# Designing a minibinder against a Bacillota (Fe-S)-binding protein

Our target is an (Fe-S)-binding protein from Bacillota, possibly just one domain of it.

Target sequence: DETRAAAKTIVKAFNNSDFVVAPSGSCTYMIHHYPELFKDEPEWLESARRLEQKTYEFTQFMVQVLGVTDVGASFPHTVTYHPSCHGTRLLGVKEEPMKLLGSVKGLQLVPLPFAEDCCGFGGTFAVKMPDISGAMVTEKVDHIRETEAEVLVGLDMACLMNIAGNLRYRKEPVRVMHLAELLYEGVKHA

Starting binder: MKLKDMFANLLYHFLKKIDDDDDDGEITYEDDDDGFDVVRIEVNDPKISIFFPDDDDDDDDDDDQ

Computed backbone of the complex, before any changes:
Amino acid sequence: DETRAAAKTIVKAFNNSDFVVAPSGSCTYMIHHYPELFKDEPEWLESARRLEQKTYEFTQFMVQVLGVTDVGASFPHTVTYHPSCHGTRLLGVKEEPMKLLGSVKGLQLVPLPFAEDCCGFGGTFAVKMPDISGAMVTEKVDHIRETEAEVLVGLDMACLMNIAGNLRYRKEPVRVMHLAELLYEGVKHA
Amino acid sequence: MKLKDMFANLLYHFLKKIDDDDDDGEITYEDDDDGFDVVRIEVNDPKISIFFPDDDDDDDDDDDQ
């Protein structure tokens, strides 16, 4: 089907790569399921398995592959962290982002209530069930406001954009950043 | 400047620190219209590629159906 054609394009794009890094758990999980997608196509199955073995979520690559936890960043702000439900539940991305955040100088990490609840965005969910999706993101934003954090940081751009849109609609002053953004900014000013 | 630039420069920075400091590393941006973007980073031997799903709005209904 069309999903297999799109996946073949991705597999070919990374044939010559030694490592592939994805910015989110959902992207990484998608790629990690390509061997199941191609179980009936042996020529593509082999390539999909090679891709799976060399594809890492960003924080997993930094911590597990490069062995880096202290990037030398300074970020003297209050920050709350939204874990990705796909990254945490499906890939086990838990400790890597916390290790990276914990090494950032001056960063004050504030716990997010109900942090593991989904943001209400995921593929076609927001289109098929817009009332439920809207209620979930509203509840997530309410929890973010309770922290009084200056910055929300996360690992899933789709979730972060959904949350940021709601924050802007409500005129809330919370800045939304991907973890890589925070680290990059923190290194530049360290 | 977008997230892919920040990712690429951050990874390049640390690959240079881990490897020899006189390397001429290279960052290459591939902007195909295949529904995703690729940034390739080479500092010596390992070829590291970064996968970015295309389009910054992530509204998959407009693209799929």

Every structure and outcome here is a computed prediction, untested by experiment.

## 1. L3Q + N9Q

What L3Q + N9Q produces is essentially unaltered predicted binding. In the binder's helix, Gln3 still reaches target Met157 but gives up His178, while Gln9 inherits the contact with target Tyr184. The starting design remains our template, the best so far.

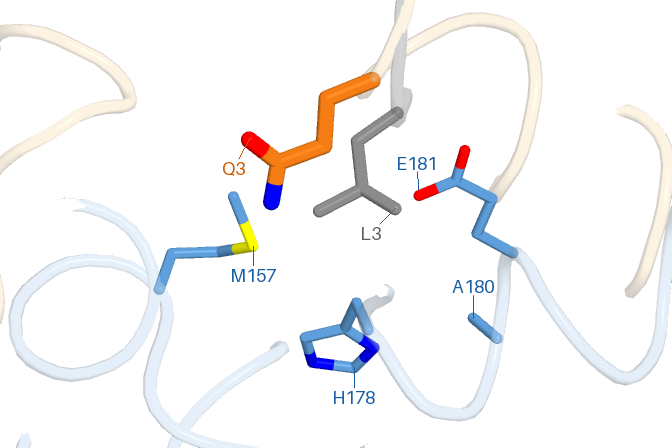
L3Q near target Met157 and His178, with the old side chain gray, the new one orange and target residues blue. The close-ups each come from a single predicted structure, whose polar contacts are dashed; the text goes by what most predictions agree on, which may be fewer bonds.

## 2. S49G + D58K

Taken as a pair, S49G + D58K appears binding-neutral in the model. In the binder's third strand, glycine gives up serine's contact with target Phe14 and hydrogen bond to Ser17, but still pairs backbones with target Phe19 and Val21, which may suffice here. We keep the template.

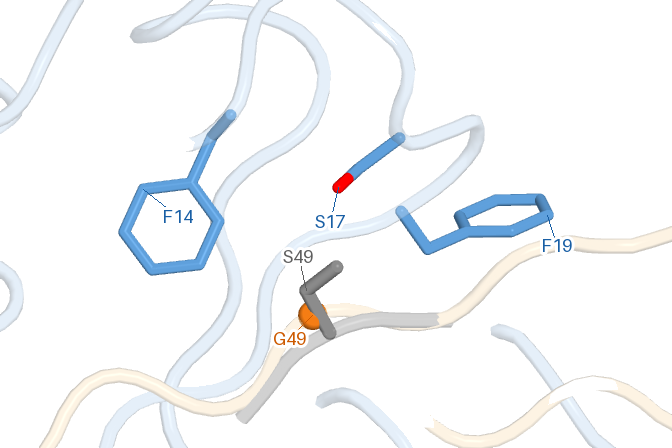
S49G beside target Phe14, Ser17 and Phe19.

## 3. F51I + D61M

Placed in the template, F51I + D61M leaves predicted binding about where it was. Ile51 still fills the hydrophobic pocket of target Ile10, Phe14, Cys27 and Ile31, trading Met30 for Ala22. The binder's new Met61 reaches target Met157, Met161 and Val176, without net benefit.

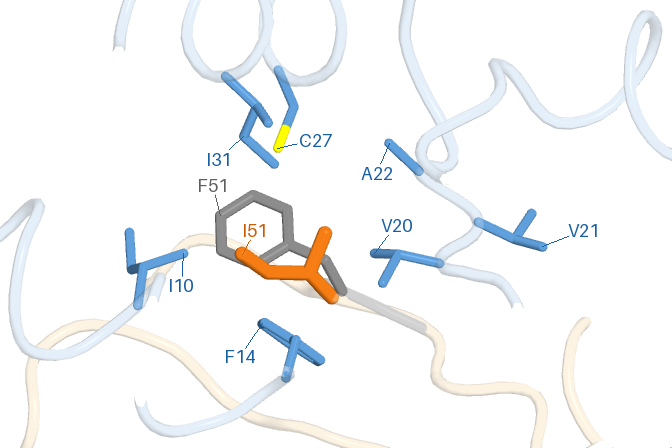
F51I among target Ile10, Phe14, Ala22, Cys27 and Ile31.

## 4. F7M + F14N

What F7M + F14N produces is tighter predicted binding. In the binder's helix, Met7 keeps target Pro23, Phe58 and Ala180 but releases His178. Asn14 only grazes target Met62 and Val71, where phenylalanine rested firmly. Thinner contacts don't explain a gain, though two aromatic rings may have crowded this face. This mutant becomes the template.

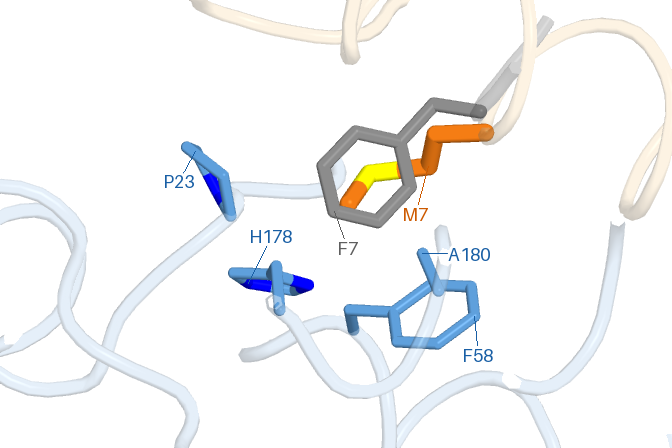
F7M beside target Pro23, Phe58, His178 and Ala180.

## 5. F36D + S49D

Together, F36D + S49D appears to strongly disfavor binding in the model. Binder Phe36, in the second strand, covered target Thr9, Ile10 and Ala13; aspartate abandons them. Asp49 keeps serine's hydrogen bonds but brings charge against target Phe14, and binder Arg40 loses its bonds to Ala13 and Ser17. Either replacement could be costly.

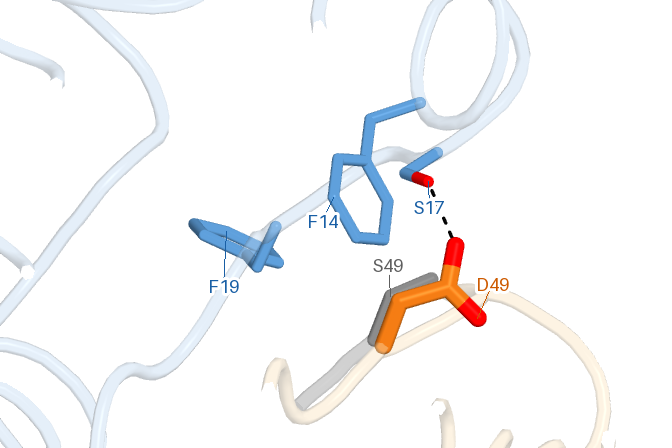
S49D beside target Phe14, Ser17 and Phe19.

## 6. I48V + D58R

In the template, I48V + D58R shifts predicted binding favorably. Valine, well suited to a strand, touches target Phe19 and Phe61 as isoleucine did. Arg58 makes no lasting contact, though it may ease repulsion in the binder's very acidic tail. The contacts don't say which matters, and we carry both forward.

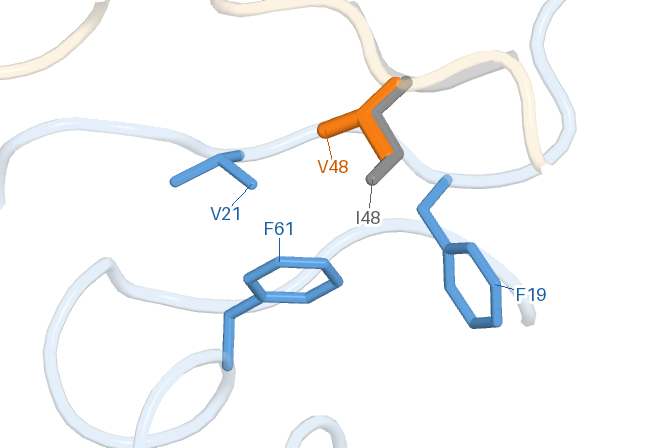
I48V beside target Phe19, Val21 and Phe61.

## 7. K47Y + Q65F

What K47Y + Q65F produces is much weaker predicted binding. Binder Lys47 paired its backbone with target Asp18 and Phe19, while the terminal Gln65 had no regular partner. The mutant cannot be placed reliably, so we have no contacts to interpret.

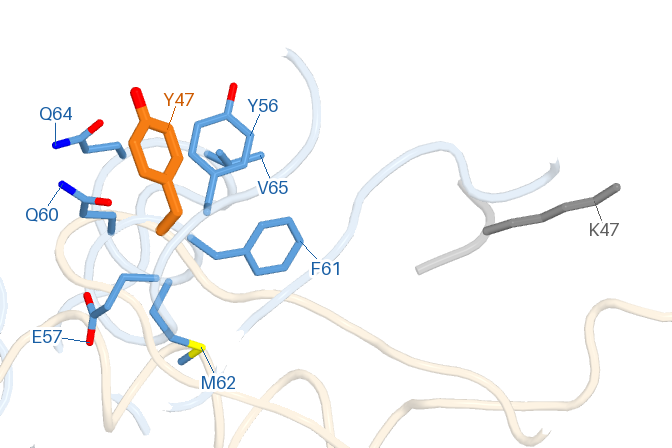
K47Y laid onto the template's pose, with target Tyr56, Glu57, Gln60 and Phe61 among the residues drawn.

## 8. M1I + K47E

As a pair, M1I + K47E is predicted to disfavor binding strongly. Ile1 keeps target Tyr184 and Glu47 keeps its backbone bonds, yet the binder shifts position. Notice that we have put a negative charge beside target Asp18, so repulsion is a plausible cause.

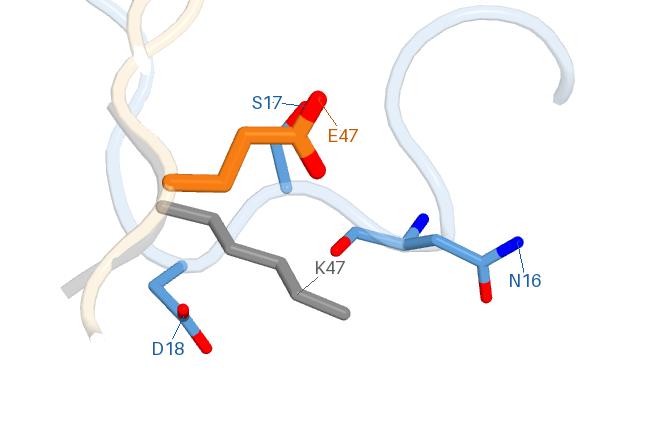
K47E beside target Asn16, Ser17 and Asp18.

## 9. M6K + V48I + S49L + D64I

In the template, M6K + V48I + S49L + D64I shifts predicted binding unfavorably. Lys6 gains a salt bridge to target Glu181, Ile64 reaches target Arg175, and Ile48 keeps valine's partners. But Leu49 cannot hydrogen-bond to target Ser17, and binder Arg40 and Pro46 lose their contacts. Disturbing the strands may outweigh the additions.

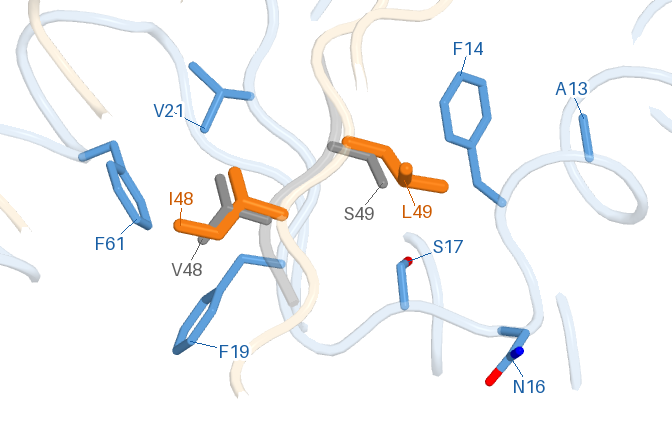
S49L and V48I near target Phe14, Ser17, Phe19 and Phe61.

## 10. N14H + V48M

What N14H + V48M produces is far weaker predicted binding. His14 presses more firmly on target Met62, Val68 and Val71, and Met48 adds target Val21, while binder Pro46 loses Phe19. Both side chains have grown, so crowding may be the price of these extra contacts.

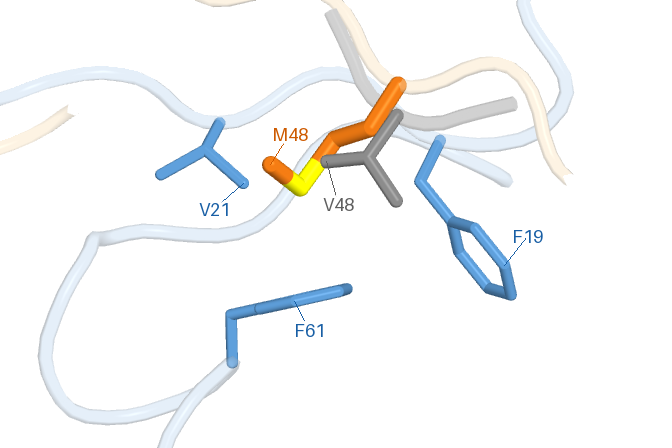
V48M beside target Phe19, Val21 and Phe61.

## 11. L3V + P46F + V48A + S49N

Taken together, L3V + P46F + V48A + S49N appears to strongly disfavor binding in the model. Val3 loses target Met157, Phe46 trades target Asp18 for Phe61, and Asn49 keeps serine's contacts. Ala48 scarcely reaches target Phe19 and Phe61, so it may be too small, though we cannot single it out.

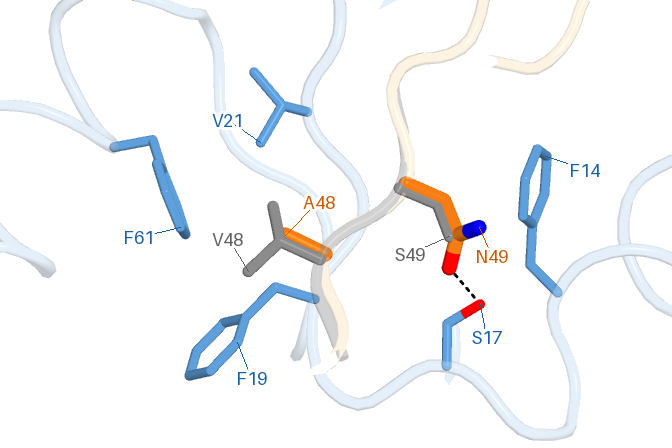
S49N and V48A near target Phe14, Ser17, Phe19 and Phe61.

## 12. S49E + Q65N

Placed in the template, S49E + Q65N shifts predicted binding sharply for the worse. Glu49 still bonds to target Ser17, but binder Arg40 loses the backbone of target Ala13, as it did with aspartate and leucine here. Since Asn65 has no steady partner, we suspect bulk and charge at position 49.

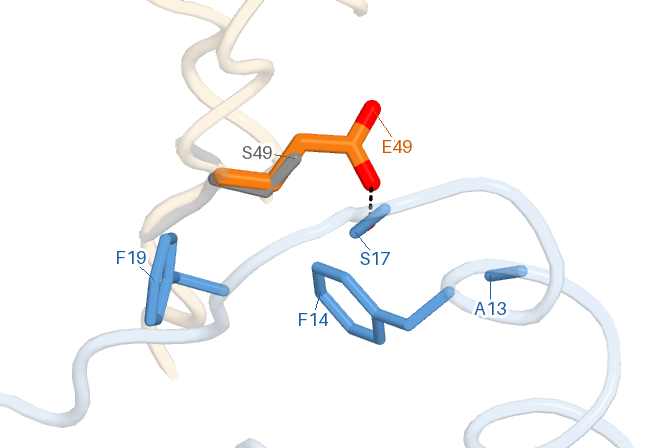
S49E beside target Ala13, Phe14, Ser17 and Phe19.

## 13. I18F + K47N

What I18F + K47N produces is weaker predicted binding. In the binder's helix, Phe18 trades target Leu66 for Val68. Asn47 adds hydrogen bonds to target Asn16 and Asp18, but removes a positive charge near that aspartate. The new bonds may not repay those losses.

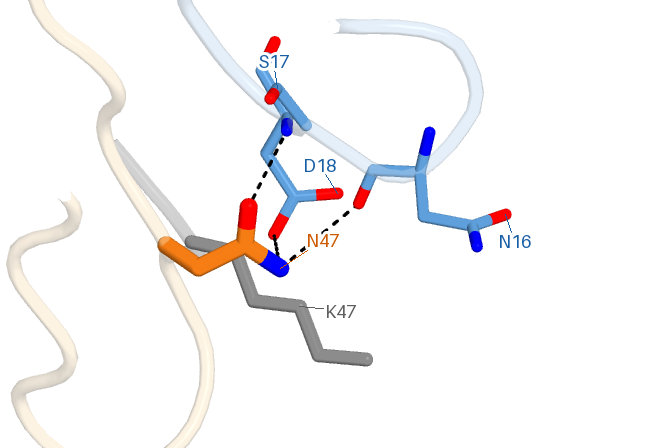
K47N beside target Asn16, Ser17 and Asp18.

## 14. F51L + Q65N

As a pair, F51L + Q65N is predicted to disfavor binding. Asn65 again finds no steady partner. Leu51 keeps its backbone pairing and target Phe14, but loses Ile10, Cys27, Met30 and Ile31. Recall that isoleucine kept most of this pocket, so shape seems to matter as well as hydrophobicity.

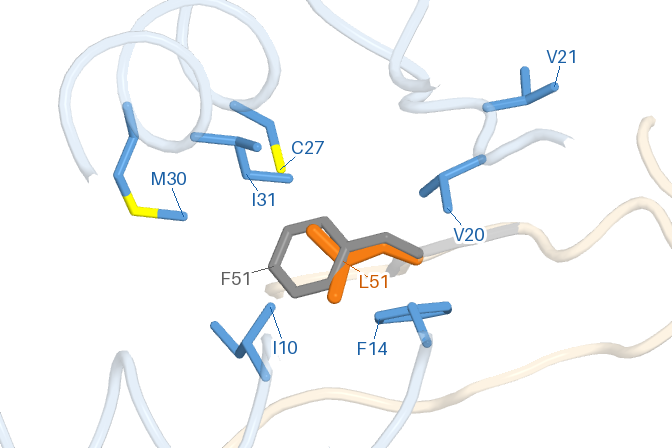
F51L with target Ile10, Phe14, Cys27, Met30 and Ile31.

## 15. L3F + L11I + K47R + Q65N

In the template, L3F + L11I + K47R + Q65N leaves predicted binding roughly unchanged. Phe3 adds target Pro23 and Glu181, and Arg47 bonds to the backbone of target Asn16. Meanwhile Ile11 loses target Phe61 and Met62, and Asn65 stays free. Gains and losses may cancel, and we keep the template.

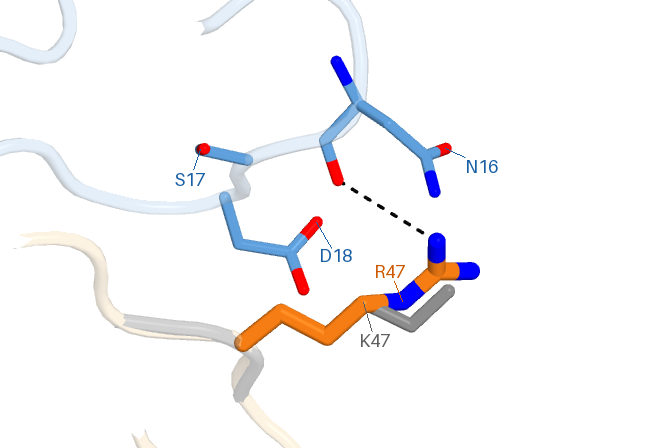
K47R beside target Asn16, Ser17 and Asp18.

## 16. D33N + P46V + K47R + D55A

What D33N + P46V + K47R + D55A produces is tighter predicted binding. Arg47 again bonds to target Asn16 and now forms a salt bridge with Asp18, while Val46 keeps target Phe19. The two loop replacements shed negative charge but make little or no contact. The salt bridge is an appealing explanation, though nothing isolates it. All four enter the template.

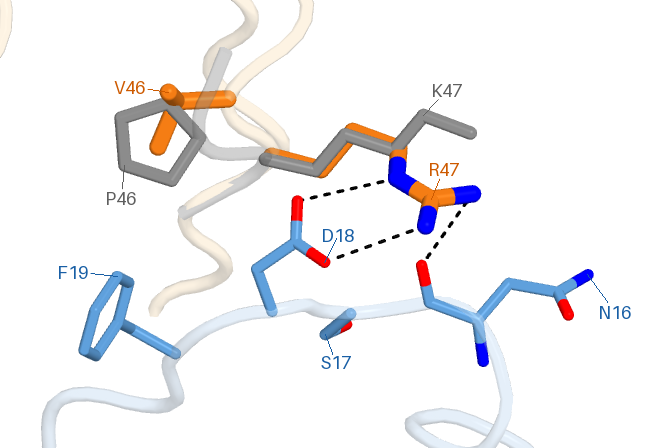
K47R and P46V beside target Asn16, Ser17, Asp18 and Phe19.

## 17. M1Q + S49G

Together, M1Q + S49G appears to disfavor binding in the model. Gln1 lets go of target Tyr184, as does binder Leu10, and Gly49 loses target Phe14 and Ser17. Glycine was tolerated in mutant 2, so the loosened helix or the changed background may matter.

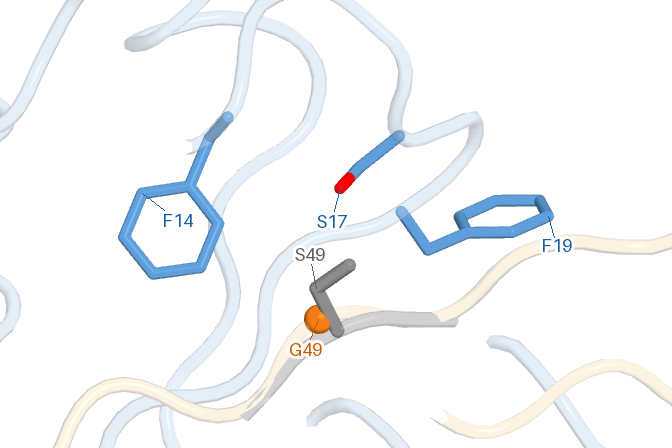
S49G beside target Phe14, Ser17 and Phe19.

## 18. M6E + L10F + K17R + F36M

In the template, M6E + L10F + K17R + F36M shifts predicted binding unfavorably. Phe10 adds target Phe58, Met62 and Val71, and Arg17 bonds to the backbone of that valine. However, Glu6 sits near target Glu181, and Met36 gives up target Thr9 and Ala13 while gaining Phe14. Repulsion and lost coverage may outweigh the gains.

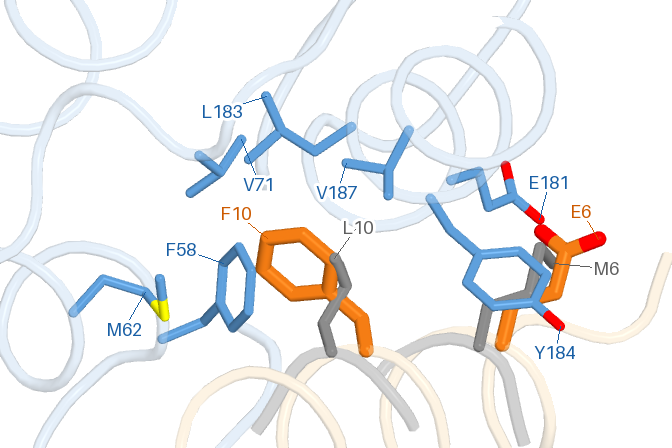
L10F and M6E near target Phe58, Met62, Glu181 and Tyr184.

## What this target wants

Our best design is mutant 16, carrying F7M + F14N + D33N + P46V + I48V + K47R + D55A + D58R. Its interface is modelled confidently, and its predicted binding is far better than at the start.

Final binder: MKLKDMMANLLYHNLKKIDDDDDDGEITYEDDNDGFDVVRIEVNDVRVSIFFPDADDRDDDDDDQ

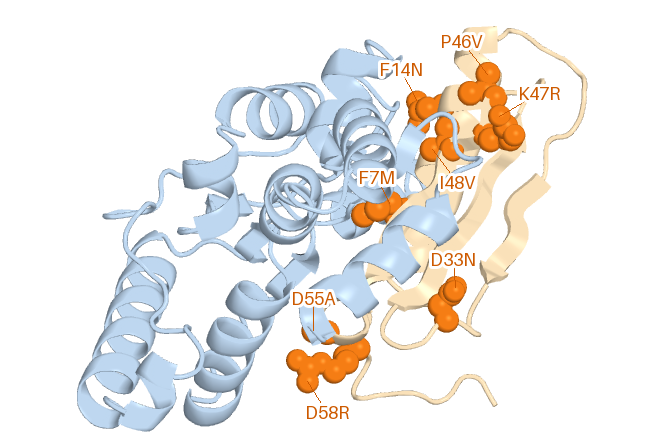
The final complex, with the target pale blue, the binder pale orange and the changed side chains as orange spheres.

Because replacements always came in groups, our preferences for single positions are inferences. The predictions favor a binder strand paired with target Asp18, Phe19 and Val21. Along it, they favor a positive residue at 47, facing target Asp18, and valine at 48, against Phe19 and Phe61. Position 49 does best with a small serine bonded to target Ser17, and position 51 with phenylalanine or isoleucine filling the pocket around Ile10 and Cys27. Binder Phe36 covers target Thr9, Ile10 and Ala13 nearby.

On the binder's helix, the predictions favor methionine or leucine at 1, 3, 6, 7, 10 and 11, against the surface that includes target Phe58, Phe61 and Tyr184, with a modest asparagine at 14. They disfavor acidic side chains near target Asp18 or Glu181, anything larger than serine at 49, and alanine or methionine at 48. Extra contacts alone are no guarantee of tighter predicted binding.